User: The target is a restriction endonuclease from Bacteroidota.
Target sequence: MSPAASRLNQKNLGRIYNPIYNTLKGHQCEVYTAPFDIRLAKKTHENNEVITVVQPDIVVICDQEKLDKQGCIGAPDIVVEILSPGNNKKELVNKYEVYEEAGVKEYWIVSTSDKTFFRYILDEEGKFKPTKLLTSGEKVTTSILPGFTLILEEVFED
Starting binder: MFSKEEKEILKKMLDYMKEKGVDEELVEFVKENFEDLKKKGLDIEQVKSSLWQHLDIQVSYKKNQ

Predicted structure:
């Protein structure tokens, strides 16, 4: 990765994080950026539980009982991953599986190079459903954050 | 109206989905995504990496079930 690509990731992160943080003033949900540990349980075929630890770029957690001194135990409500060129395919598939199984309600995938926004939303049966791809001329809302609007033109502005 | 290059991208994705035996819901979603992007005036070539990543996630996850 070049230093310019890493800097652009941080710029996009801040432009997503800040509107979320401002929306959450006075609400019970909290928002964090990496590094911040999310500890998720996954059952093996041997009927044992394995704890997977992830550090998503941004997380929103609305259940205060999941927060402890070490971070979060259990599924956040929103997980945001900001991708740069060269992302590992196996890691993306594994994260999708882990987040869906854990019950993450919305999984946002943001591409800095393509300037795209895509998300998966968990349905009532515990399965992620994709939504259509959004770009700079559009905005993002979510029922998890009433009053929140993310203006993608501002996020992806050079 | 899709360009020749855009039609080839869609065809490759449809062929990949047919080869992998994905359900009709995913096939229809990909077609709708292409049409939506074109209505917005976007060059599908510029976002094809994102489109493939999401298709690959869906196809790879289904195979691991």
């Amino acid at each position: 990765m070049s230093p310019a690509a890493s800097r652009l990731n941080q710029k996009n992160l801040g432009r997503i994080y800040n509107p979320i943080y401002n929306t959450l003033k006075g609400h019970q949900c909290e928002v964090y950026t990496a590094p911040f540990d999310i500890r998720l349980a996954k059952k093996t075929h041997e009927n044992n539980e394995v704890i997977t630890v992830v550090q998503p770029d941004i997380v929103v957690i609305c259940d205060q009982e999941k927060l402890d001194k070490q971070g979060c135990i259990g599924a956040p409500d929103i997980v945001v991953e900001i991708l740069s060129p060269g992302n590992n395919k196996k890691e993306l598939v594994n994260k999708y599986e882990v987040y869906e199984e854990a019950g993450v309600k919305e999984y946002w995938i943001v591409s800095t190079s393509d300037k795209t926004f895509f998300r998966y939303i968990l349905d009532e049966e515990g399965k992620f459903k994709p939504t259509k791809l959004l770009t700079s001329g559009e905005k993002v809302t979510t029922s998890i954050l009433p009053g929140f609007t993310l203006i993608l033109e501002e996020v992806f502005e050079d | 109206m899709f360009s020749k290059e855009e039609k080839e991208i869609l065809k490759k994705m449809l062929d990949y989905m047919k080869e992998k035996g994905v359900d009709e819901e995913l096939v229809e979603f990909v077609k709708e995504n292409f049409e939506d992007l074109k209505k917005k005036g976007l060059d599908i070539e510029q976002v094809k990496s994102s489109l493939w990543q999401h298709l690959d996630i869906q196809v790879s996850y289904k195979k691991n079930q």

Reply: All structures and binding outcomes here are computed predictions, not measurements.

User: What does p.Val22Ala do? This binder loop residue has no lasting target contact.

Reply: The mutant ranks about the same. Alanine makes no contact either, so the position probably contributes little.

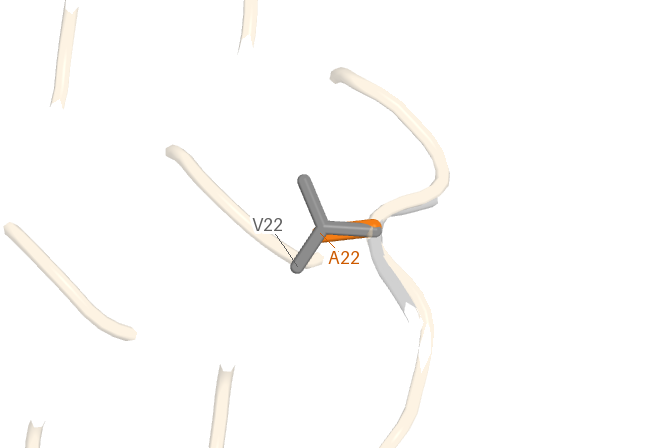
p.Val22Ala, with the old side chain gray and the new orange; target residues, blue in these close-ups, are too distant to appear. Only one of the repeated predictions is pictured each time, with dashes for its possible hydrogen bonds; the text follows the consensus of the predictions, so the two can differ.

User: And p.Asn64His, in binder helix 3, where asparagine hydrogen-bonds to target Glu97?

Reply: The ranking hardly moves. Histidine rests against Glu97 without that bond, apparently an even trade.

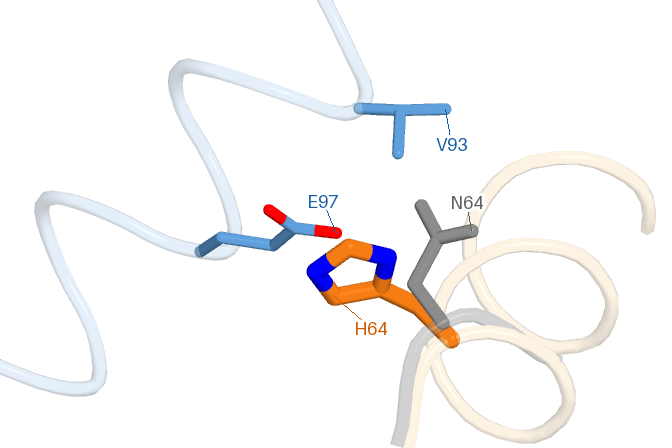
p.Asn64His with target Val93 and Glu97.

User: Glu25, in binder helix 2, forms a salt bridge with target Lys129. What about p.Glu25His?

Reply: It ranks level with the start. Histidine makes no lasting contact, suggesting the bridge is dispensable.

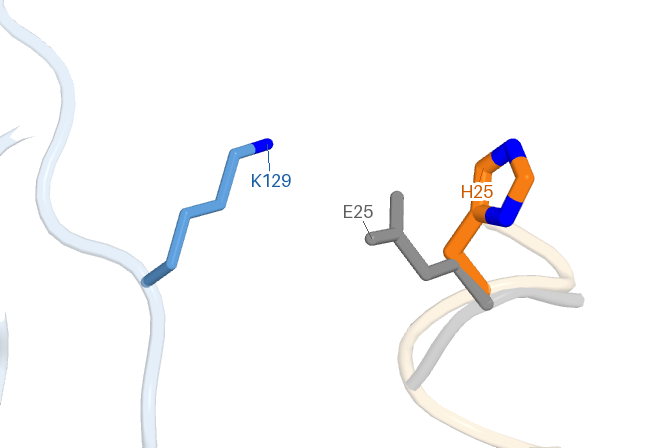
p.Glu25His with target Lys129.

User: Further along that helix, Asp36 forms a salt bridge with target Lys132. How does p.Asp36His fare?

Reply: It ranks far better and becomes the current lead. Histidine still touches Lys132 and hydrogen-bonds to the target's Leu133 backbone and Glu138, partners that binder Lys40 stops bonding to. Binder Phe29 and Asn33 also settle against Leu133. Unlike aspartate, histidine can donate hydrogen bonds, which probably suits these acceptors.

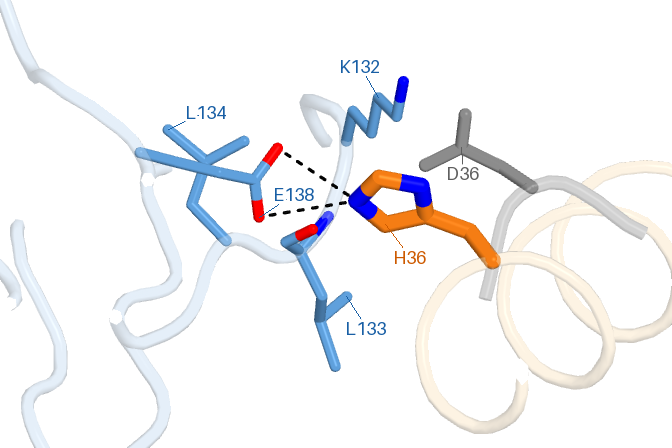
p.Asp36His with target Lys132, Leu133, Leu134 and Glu138.

User: Next door, Leu37 touches target Thr116, Leu133 and Thr135. What happens with p.Leu37Phe?

Reply: This mutant ranks far worse than the current lead. Phenylalanine keeps only Leu133 and Thr135, while binder Phe29 and Asn33 lose their packing against Leu133 and His36 loses its backbone bond. The ring may be too bulky for helix 2 to sit closely.

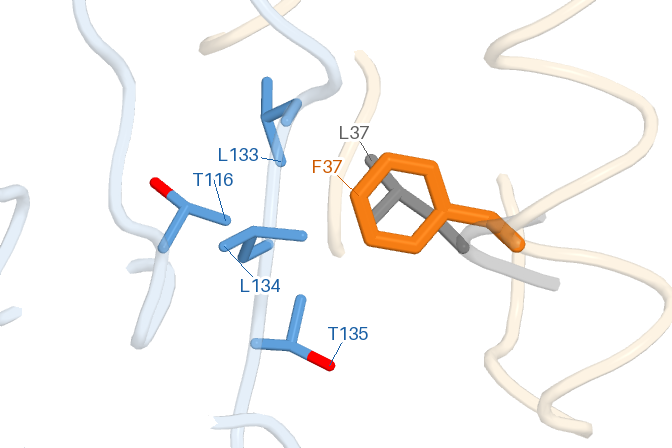
p.Leu37Phe with target Thr116, Leu133, Leu134 and Thr135.

User: In the current lead, Asn64 only grazes target Val93. What about p.Asn64Arg?

Reply: It ranks better and takes over as the current lead. Arginine lies along the target helix at Val93 and Glu97, forming a salt bridge with Glu97 and a hydrogen bond to Asn94. Its reach and charge likely supply what histidine could not.

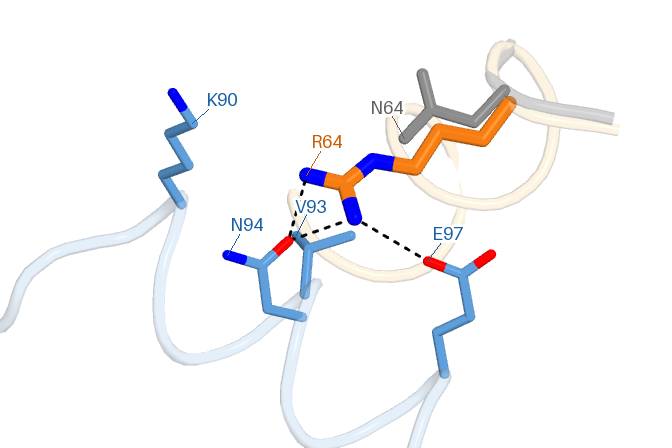
p.Asn64Arg with target Lys90, Val93, Asn94 and Glu97.

User: Suppose p.Leu37Phe comes with p.Glu45Gln. Leucine touches the same target residues as before, and Glu45, in helix 3, touches none consistently.

Reply: The pair ranks far worse. Phenylalanine contacts only target Leu133, binder His36 again loses its backbone bond, and glutamine stays clear of the target. Given its result alone, p.Leu37Phe is the likely cause.

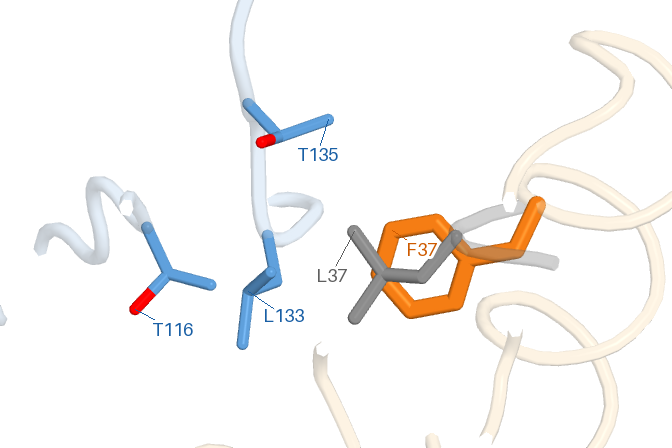
p.Leu37Phe with target Thr116, Leu133 and Thr135.

User: How about p.Phe29Leu with p.Arg64Lys? Phe29, in helix 2, lies against target Pro130, Thr131 and Leu133, while Arg64 engages target Val93, Asn94 and Glu97.

Reply: Together they rank far worse. Leucine no longer reaches Leu133, and lysine keeps the Glu97 bridge but loses Val93 and Asn94. Binder His36 also loses its backbone bond. Either mutation could be responsible.

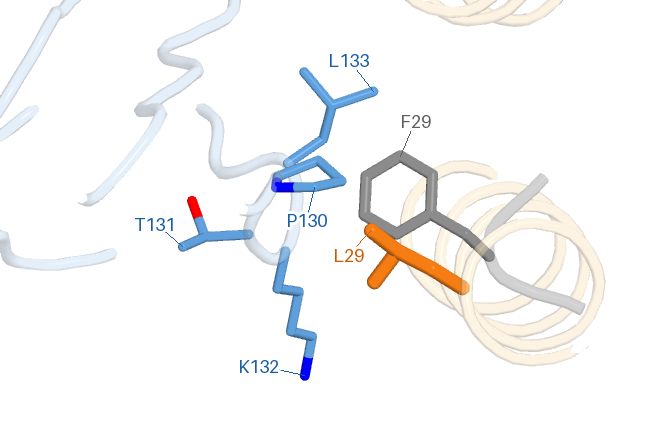
p.Phe29Leu with target Pro130, Thr131, Lys132 and Leu133.

User: And p.Phe29Gln with p.Leu42Met? Phe29 has those same contacts, and Leu42, in a binder loop, touches target Thr135.

Reply: That mutant also ranks far worse. Glutamine retains only target Pro130, hydrogen-bonding to its backbone, while methionine touches target Thr116 and Thr135. Binder His36 loses its backbone bond again. Both mutants lacking Phe29 suggest its ring matters, though neither isolates it.

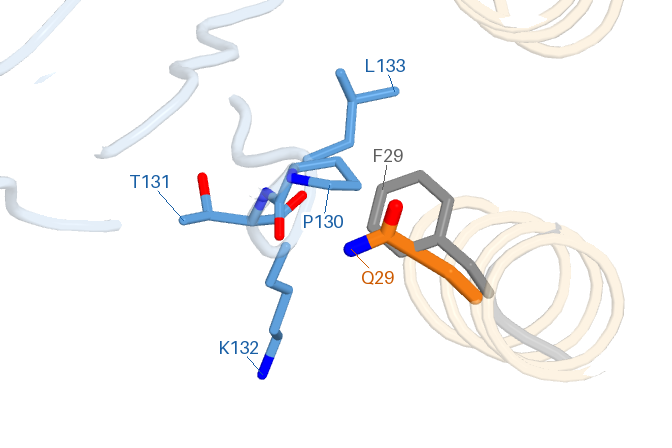
p.Phe29Gln with target Pro130, Thr131, Lys132 and Leu133.

User: Gln58, in helix 3, hydrogen-bonds to target Tyr96. What does p.Gln58Met do?

Reply: It ranks far worse. Methionine touches target Phe118 instead, and binder His54 and Ser50 lose hydrogen bonds to target Tyr120 and Asp114, respectively. Glutamine's amide probably helps position the helix in a way a nonpolar side chain cannot.

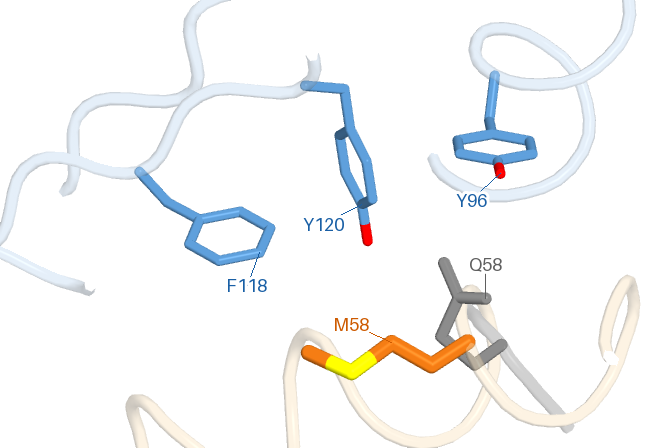
p.Gln58Met with target Tyr96, Phe118 and Tyr120.

User: What about p.Ser49Asn with p.Gln53Leu, both in helix 3? Serine hydrogen-bonds to target Asp114, and glutamine touches target Leu92.

Reply: This pair ranks better and is carried forward as the current lead. Asparagine keeps the Asp114 bond and adds close contact, although binder Ser50 loses its bonds there. Leucine meets target Phe118, a plausible hydrophobic match. The credit cannot be divided between the mutations.

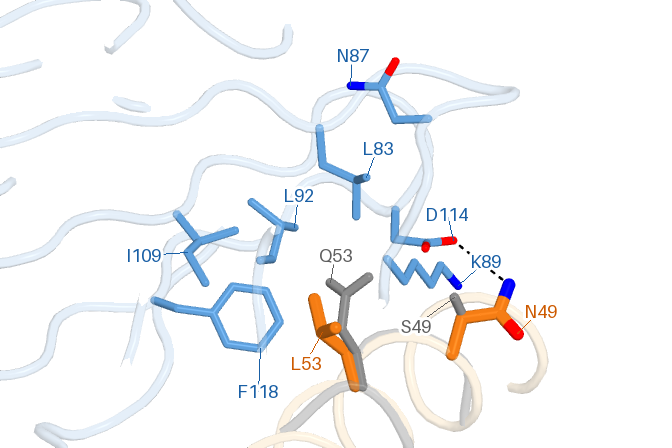
p.Gln53Leu and p.Ser49Asn with target Leu83, Asn87, Lys89, Leu92, Ile109, Asp114 and Phe118.

User: Neighboring His54 touches target Pro130 and hydrogen-bonds to target Tyr120. How does p.His54Trp compare?

Reply: It ranks worse. Tryptophan contacts target Phe118, Tyr120 and Pro130 but lacks the hydrogen bond, and binder Gln58 loses its bond to target Tyr96. Extra nonpolar surface seems not to repay those losses.

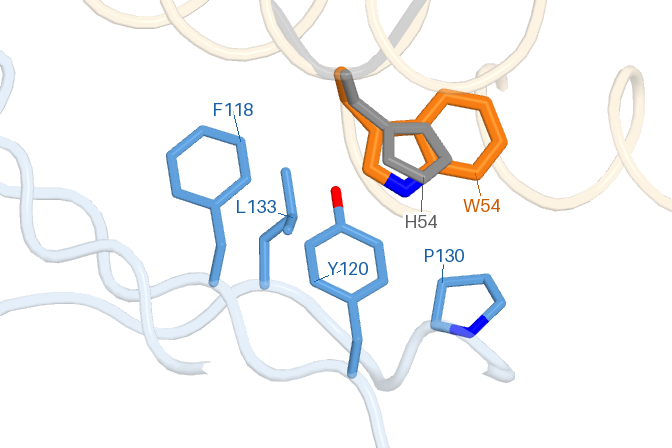
p.His54Trp with target Phe118, Tyr120, Pro130 and Leu133.

User: Tyr61, in helix 3, rests against target Tyr96, Glu97 and Glu100, hydrogen-bonding to Glu100. And p.Tyr61His?

Reply: The ranking is essentially unchanged, so tyrosine stays. Histidine touches Tyr96 and hydrogen-bonds to both glutamates. Either ring, able to donate a hydrogen bond, seems to serve.

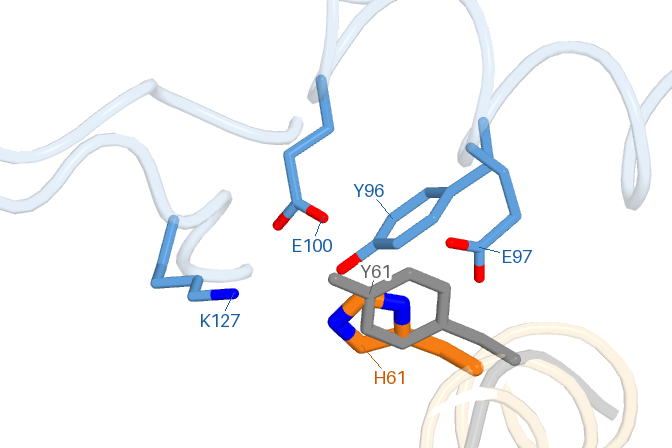
p.Tyr61His with target Tyr96, Glu97, Glu100 and Lys127.

User: What does p.Leu42Val do, where leucine touches target Thr135?

Reply: The mutant ranks worse. Valine still touches Thr135, so that contact doesn't explain it. However, binder Phe29 and Asn33 lose their packing against target Leu133, and His36 loses its backbone bond. The shorter, branched side chain may shift helix 2.

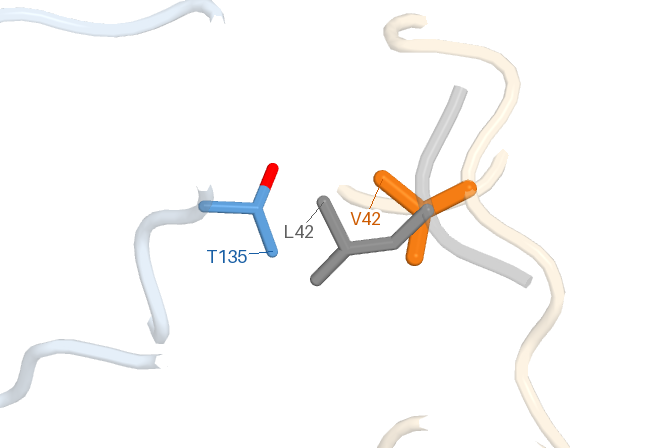
p.Leu42Val with target Thr135, the old binder overlaid on the new pose.

User: Lys40, in helix 2, lies against target Thr135 and Glu138. What about p.Lys40Arg?

Reply: It ranks much like the current lead, which keeps lysine. Arginine preserves both contacts and hydrogen-bonds to the target's Ser136 backbone, with no evident benefit.

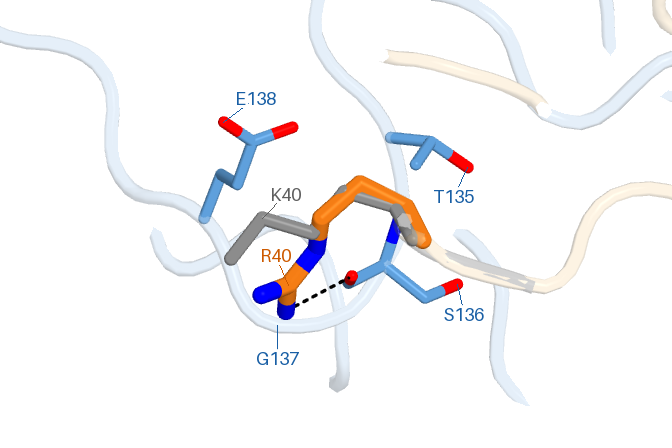
p.Lys40Arg with target Thr135, Ser136, Gly137 and Glu138.

User: And p.Leu53Tyr, where leucine meets target Phe118?

Reply: That ranks worse. Tyrosine contacts target Leu83 and Leu92 instead, and binder Tyr61 loses its packing against target Glu100. The larger ring may not fit beside Phe118.

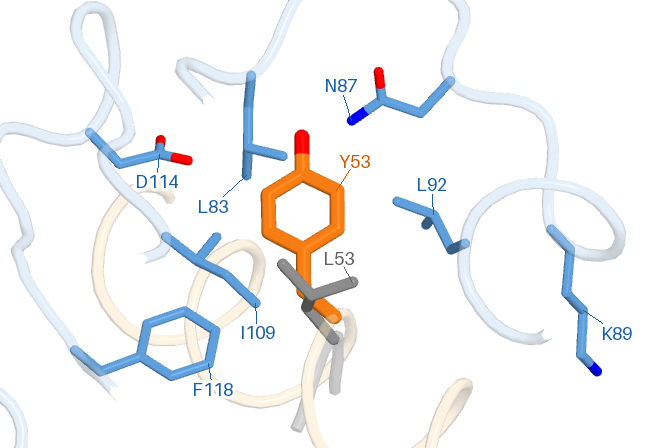
p.Leu53Tyr with target Leu83, Asn87, Lys89, Leu92, Ile109, Asp114 and Phe118.

User: Which design comes out best, and what does this target want?

Reply: The best carries p.Asp36His, p.Ser49Asn, p.Gln53Leu and p.Asn64Arg. It ranks far better than the start, with a confidently predicted interface.
Final binder: MFSKEEKEILKKMLDYMKEKGVDEELVEFVKENFEHLKKKGLDIEQVKNSLWLHLDIQVSYKKRQ

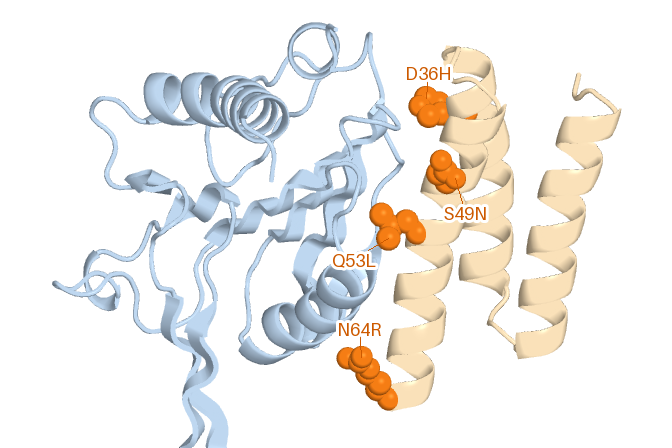
The final complex, with the target pale blue, the binder pale orange and side chains differing from the start as orange spheres.

The predictions favor holding binder helix 2 close to the target loop around Leu133. That calls for a hydrogen-bond donor like histidine at binder position 36, leucines at 37 and 42, and probably phenylalanine at 29. Lysine or arginine serves at 40.

On binder helix 3, they favor Asn49 and Leu53 together, facing target Asp114 and Phe118, with His54 and Gln58 hydrogen-bonding to target Tyr120 and Tyr96. Facing the target's acidic Glu97 and Glu100, the binder does well with tyrosine or histidine at 61 and a long, positively charged arginine at 64.

The predictions disfavor bulkier rings at binder positions 37, 53 and 54, valine at 42 and methionine at 58. Above all, they argue against loosening the contacts with target Leu133 or giving up the hydrogen bonds to the target's tyrosines.